Side-chain substitutions in a minibinder against a Cytophagales DUF3990 domain-containing protein

This site on the DUF3990 domain-containing protein from Cytophagales mixes acidic and basic side chains with a small nonpolar patch. A binder must cover that patch while compensating the nearby charges for the water they lose. All structures and binding outcomes described here were computed, and none was measured.

Target sequence: MKYNYRHNLVIGFHGCSKQTLDSLLEKPTLVKQSEKKYDWLGSGFYVWENNYQRALEWAKKSRSIKDPAVVGVVFTLGDCLDLTDKSSLDKLKQGHKRMAEDFDLADIELPTNKNSKTDTEKDLLLRELDCAVINFYYREMEKVDTVRGIFFEGGDLYPGAGIKSKTHTQIAIRNNDCILGFFKPKSTLV

Starting minibinder, 65 residues: GLNYHDEQFFKKALEQLKKKPIAEALSRLEILQNRSKPDQVDVQAAFREVRAKLLEHYAEFGDPQ

This is the structural model for those sequences.
């Protein structure tokens, strides 16, 4: 029984170049998934859920993006590995166990999550282990449509807070059939 | 095609298995291959390639034990 299958339309925002924005608006099939070694949720097309400003901030900070922009994405979650659900966490834990057994049989060490040099809050911004585990789970256990996570990042929001100042939700879309369309977000005034 | 993590796994596994007695290395490799889904064609091909390279290594340098 799959109570975690999500039927709602979701809006996300992808930080990109102006060229990428224009290309996706004209031809949505040009969408490309990220396959980096430390993507926090494994391979996929990455969006911030509902969070236009975070997507824009990321695009502006990227040195590889000269003309930063944000594309809006309307999609469904489908069969989602949602890391706020206990069943999804238990499945991912089993994926790690399976991967660790393979690495042990091969007598090699697992990759590790690491802090970057710019990470003053020790947020483990380089998540090679988590990326490897999610990609292993996808390949060897279950081909999910999306992976969703809430990340607690940054310093305390206020003195003594249990809430982190850069907390955000990301979604990696692994099944592009879940994408219903792209749109140009309405720019905010001032 | 193989993702970055799979490529690193096979590269490192080959290096570690070369250090083991031939019977142990081949047994571990067979177990690993059988644990992976048969429909993962690129991964299964990679296991066959590692086995071929292990056999070439043992033919050239002998059993480490």
């Amino acid at each position: 029984m799959k109570y975690n299958y999500r039927h709602n339309l979701v809006i996300g925002f992808h930080g990109c170049s102006k060229q990428t924005l224009d290309s996706l608006l004209e031809k949505p099939t040009l969408v490309k998934q990220s396959e980096k070694k430390y993507d926090w949720l494994g391979s996929g097309f990455y969006v911030w859920e509902n969070n236009y400003q975070r997507a824009l901030e990321w695009a502006k900070k990227s040195r590889s993006i000269k003309d930063p922009a944000v594309v809006g994405v309307v999609f469904t979650l489908g069969d989602c590995l949602d890391l706020t659900d206990k069943s999804s966490l238990d499945k991912l834990k089993q994926g790690h166990k399976r991967m660790a057994e393979d690495f042990d049989l091969a007598d090699i060490e697992l990759p590790t999550n690491k802090n970057s040099k710019t990470d003053t809050e020790k947020d483990l911004l380089l998540r090679e282990l988590d990326c490897a585990v999610i990609n292993f789970y996808y390949r060897e256990m279950e081909k999910v449509d999306t992976v969703r996570g809430i990340f607690f990042e940054g310093g305390d929001l206020y003195p003594g807070a249990g809430i982190k100042s850069k907390t955000h939700t990301q979604i990696a879309i692994r099944n592009n059939d879940c994408i219903l369309g792209f749109f140009k977000p309405k720019s905010t005034l001032v | 095609g193989l993702n970055y993590h799979d490529e690193q796994f096979f590269k490192k596994a080959l290096e570690q298995l070369k250090k083991k007695p031939i019977a142990e290395a081949l047994s571990r490799l067979e177990i690993l291959q059988n644990r992976s889904k048969p429909d993962q064609v690129d991964v299964q091909a990679a296991f066959r390639e590692v086995r071929a390279k292990l056999l070439e290594h043992y033919a050239e340098f002998g059993d480490p034990q």

The first mutant, D6Q/K12W, altered binder helix 1, where D6 formed a salt bridge with target R139 and K12 lay against target I108. It ranked far worse than the starting design, and no reliable binding mode emerged. Either the lost charges or the bulky tryptophan could have been responsible.

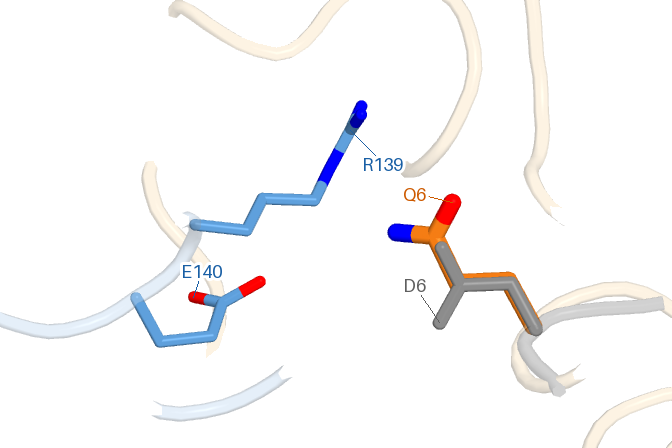
D6Q near target R139 and E140, with the old side chain in gray, the new one in orange and target residues in blue. These views use one predicted model apiece and draw its polar contacts as dashes; the discussion ignores those that don't recur across predictions.

D6E lengthened the same acidic partner of target R139. It was predicted to bind much more tightly and became the working design. E6 kept the salt bridge, although it approached the like-charged target E140 and binder V43 lost contact with R139. The extra methylene may have allowed better pairing geometry.

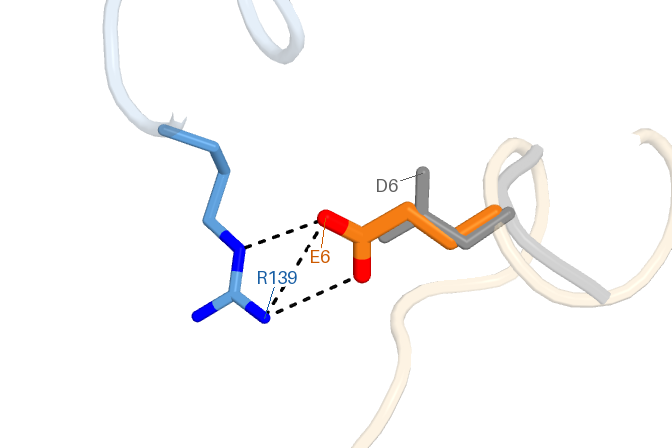
D6E beside target R139.

Q16N shortened a helix 1 amide that rested against target D107 and I108. The calculation favored it, and it was carried forward. N16 hydrogen-bonded to the backbone of target A106 and D107, suggesting that the shorter amide was better placed to meet the main chain. Elsewhere, binder G1 gained a hydrogen bond to target R139 and binder R28 a salt bridge to D107, while binder L32 lost contact with A106.

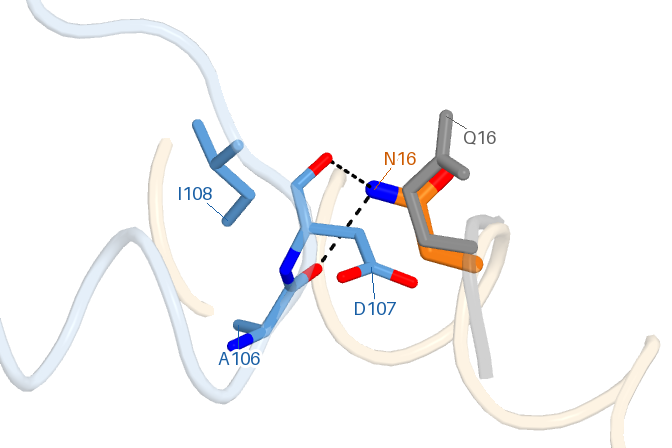
Q16N with target A106, D107 and I108.

In helix 2, I31E replaced an isoleucine that only grazed target L105. This mutant ranked far worse and was dropped. E31 lay against L105, but the binder shifted on the target, perhaps to accommodate another charge near an acidic surface.

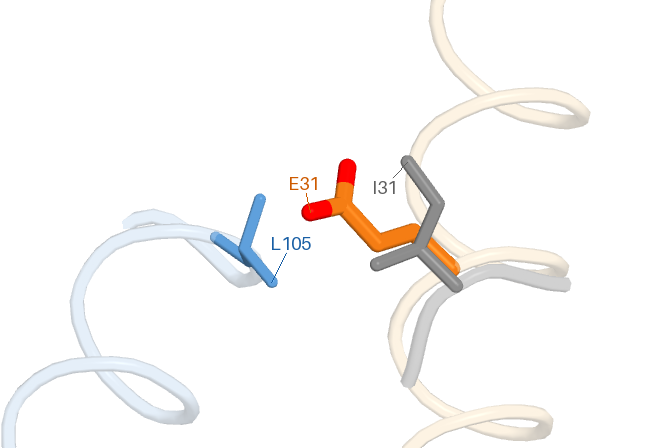
I31E beside target L105.

S36N enlarged a loop serine that hydrogen-bonded to target E140. The substitution was predicted to be strongly deleterious. N36 still touched E140 but bonded to target D102 instead, and binder N16 lost its packing against target D107. The small hydroxyl probably suited the bond to E140 better.

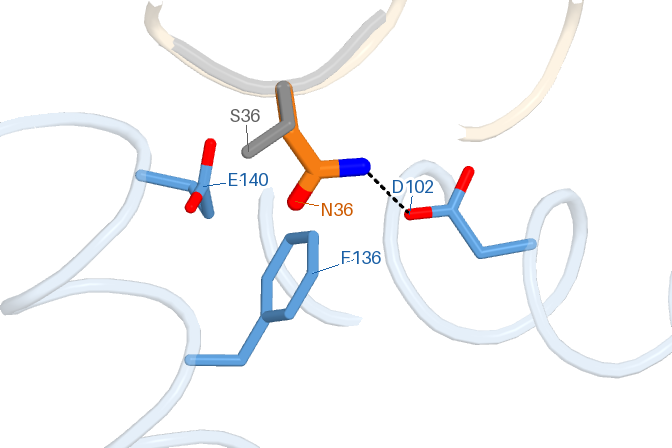
S36N among target D102, F136 and E140.

Q40N shortened a residue in the same loop that lay against target R139 and hydrogen-bonded to its backbone. It was predicted to improve binding and joined the working design. N40 preserved both interactions and added a hydrogen bond to target E140, a plausible source of the gain.

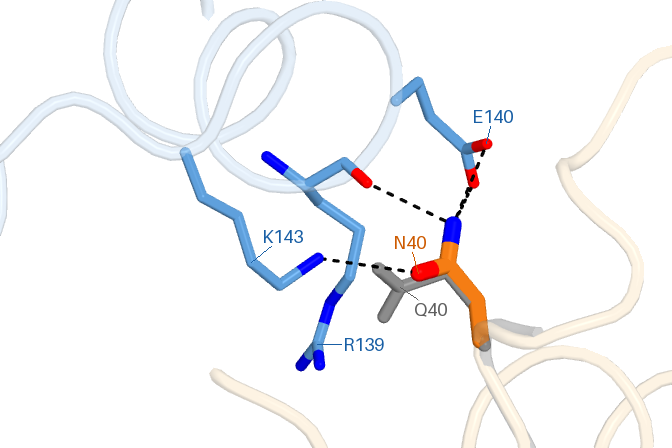
Q40N with target R139, E140 and K143.

Q8M changed a helix 1 residue that had no persistent contact with the target. The mutant ranked worse, so Q8 stayed. Methionine found no lasting partner either, leaving the result unexplained by contacts.

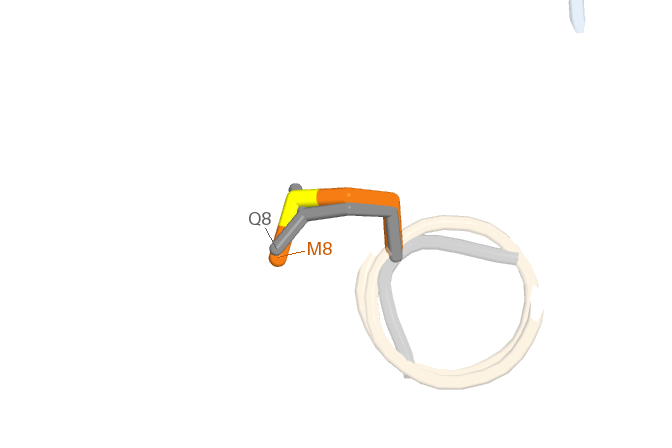
Q8M, with no target residue near enough to draw.

N16Q restored the original glutamine in place of the asparagine bonded to the backbone of target A106 and D107. The reversion was predicted to bind more weakly. Q16 touched D107 but made neither hydrogen bond, supporting the idea that amide reach mattered here.

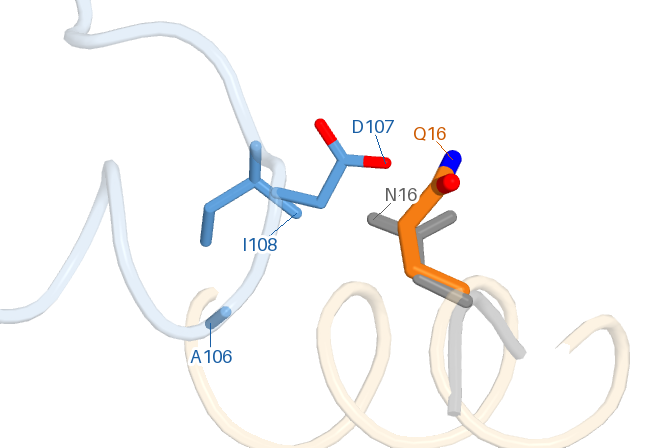
N16Q with target A106, D107 and I108.

K20Y put an aromatic ring in place of a loop lysine salt-bridged to target D107. It was disfavored by the calculation. Y20 lay against D107 and hydrogen-bonded to it, while binder N40 and V43 lost packing against target R139. A neutral hydrogen bond may have been a poor exchange for the charge pair.

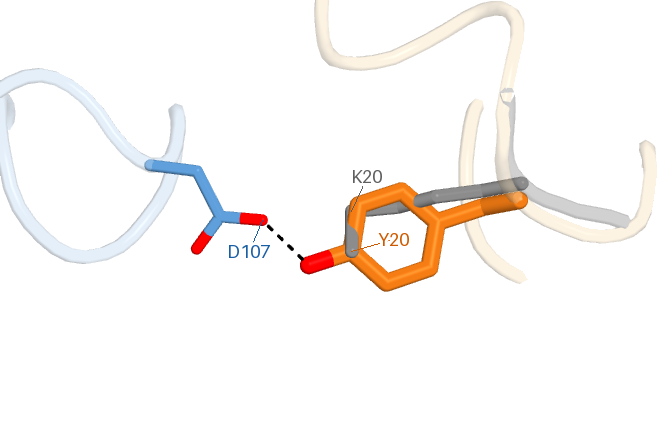
K20Y beside target D107.

R35K exchanged one base for another in helix 2. R35 formed salt bridges with target E101 and D102, and its backbone hydrogen-bonded to target R98, whose positive charge lay close by. The substitution was predicted to impair binding severely. K35 kept the same interactions, so the contacts offered no explanation, though arginine's broad guanidinium group may have spanned the neighboring acids better.

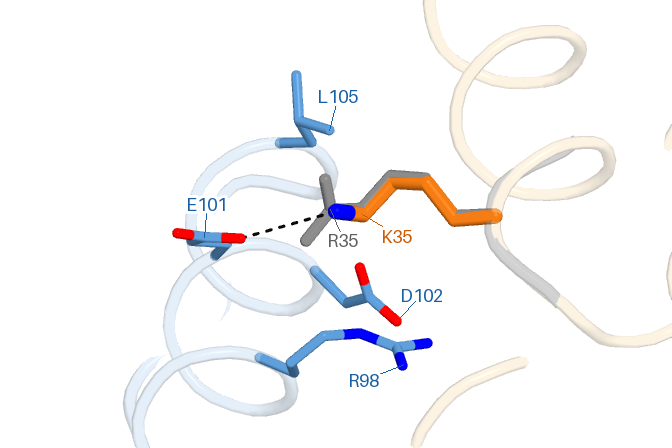
R35K among target R98, E101, D102 and L105.

E6Q neutralized the glutamate paired with target R139 while preserving its length. The calculation strongly disfavored it. Q6 made only glancing contact with R139, which suggested that the longer side chain was useful only when it carried a negative charge.

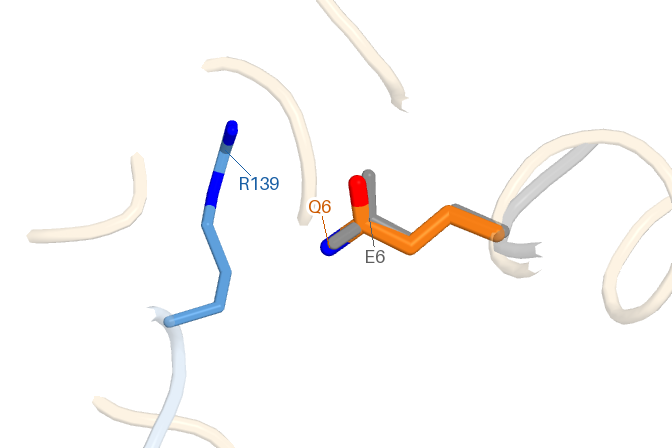
E6Q beside target R139.

N3H/Y4E altered the binder near its amino terminus, where N3 brushed target N135 and R139 and Y4 leaned on target K37. The pair ranked far worse. H3 hydrogen-bonded to N135 and to the backbone of target E35 and K36, and E4 still touched target K37. Losing the aromatic ring may have outweighed the new bonds, but neither substitution was tested alone.

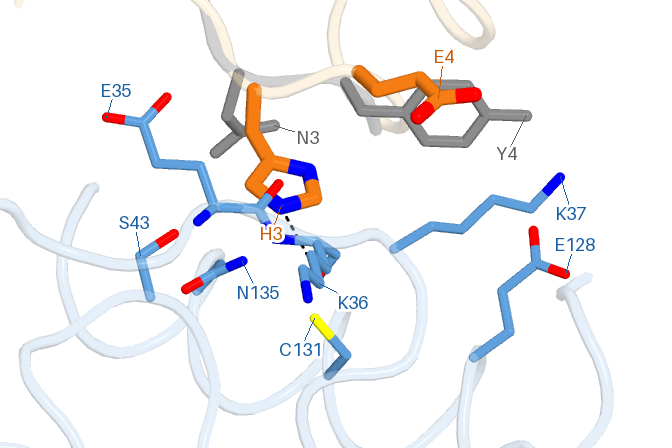
N3H/Y4E with nearby target residues, including E35, K36, K37 and N135.

N40Y replaced the loop amide that hydrogen-bonded to target E140 and the backbone of target R139. Predicted binding was much weaker, and the binder could not be placed with confidence. The ring was probably too large for a position where even glutamine had fared worse than asparagine.

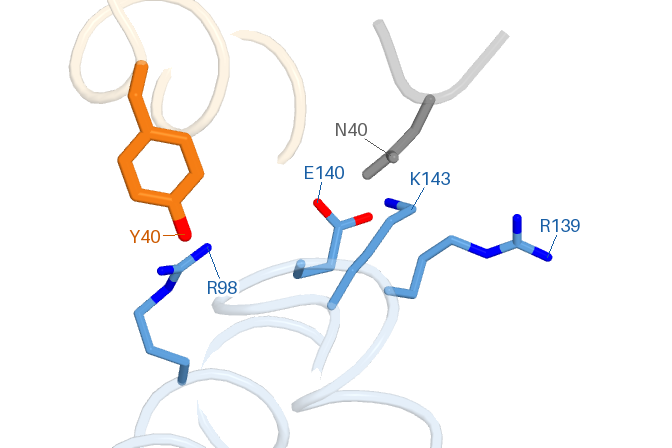
N40Y laid onto the working design's pose, near target R98, R139, E140 and K143.

I22K/I31E put charges in place of two helix 2 isoleucines: I22 had no lasting target contact, and I31 scarcely reached target L105. The combination was predicted to be beneficial, and both substitutions were kept. K22 found no stable partner, E31 rested against L105, and binder E6 gained packing against target R139. These contacts did not explain the contrast with I31E alone. Lysine may have offset the added negative charge, but I22K was never tested separately, and the working design had also acquired Q40N in between.

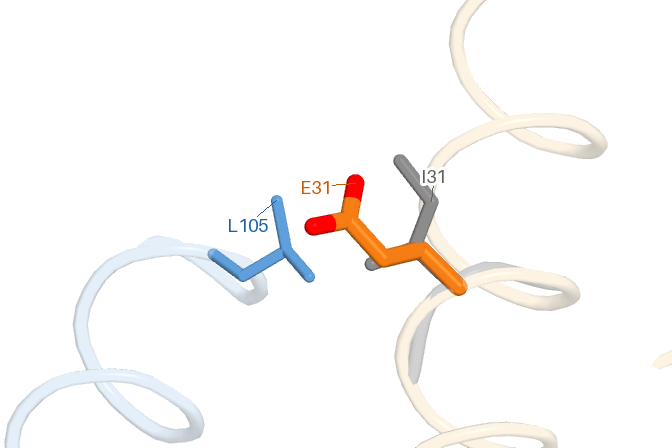
I31E, from the I22K/I31E mutant, beside target L105.

G1L added a side chain to the terminal glycine, whose backbone hydrogen-bonded to target R139. It was predicted to be neutral and was not adopted. L1 made the same bond, as might be expected of an interaction that needed only the main chain.

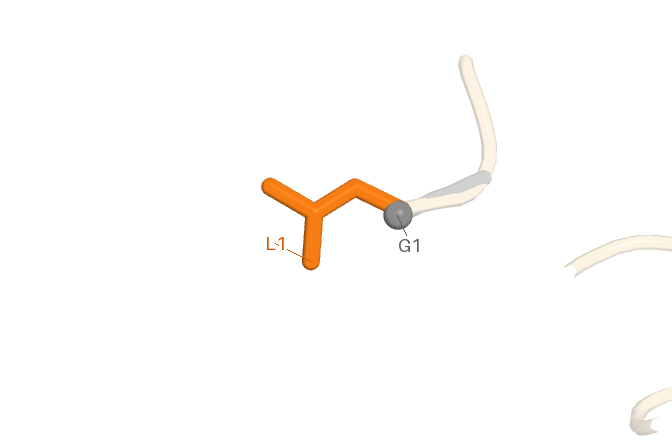
G1L, with no target residue near enough to draw.

The best design overall carried D6E/Q16N/I22K/I31E/Q40N. It ranked far better than the start and had a confidently predicted interface.

Final sequence: GLNYHEEQFFKKALENLKKKPKAEALSRLEELQNRSKPDNVDVQAAFREVRAKLLEHYAEFGDPQ

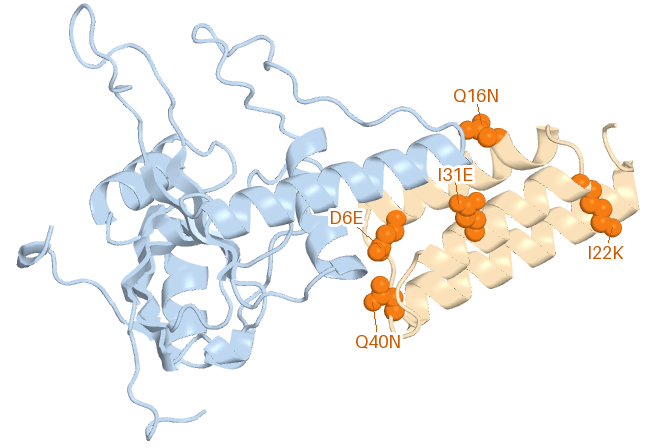
The final complex, with the target in pale blue, the binder in pale orange and side chains that differ from the start as orange spheres.

Taken together, the predictions favored a binder that matched this target's polar groups in both charge and reach. The preferred charged residues were glutamate at binder position 6 for target R139, lysine at 20 for target D107, and arginine at 35 for target E101 and D102. Short polar side chains did best at the hydrogen-bonding positions: asparagine at 16 for the backbone of target A106 and D107, serine at 36 for target E140, and asparagine at 40 for E140 and the R139 backbone. Binder F9 covered target F103, A106 and I108, while binder H5 and L32 supplied further packing, although none of the three was varied.

The calculations argued against neutralizing position 6 or 20, enlarging the residues at 16, 36 or 40, and treating lysine as equivalent to arginine at 35. They also disfavored Q8M and the N3H/Y4E pair. Glutamate at 31 was favored only together with lysine at 22, in a binder that already carried N40.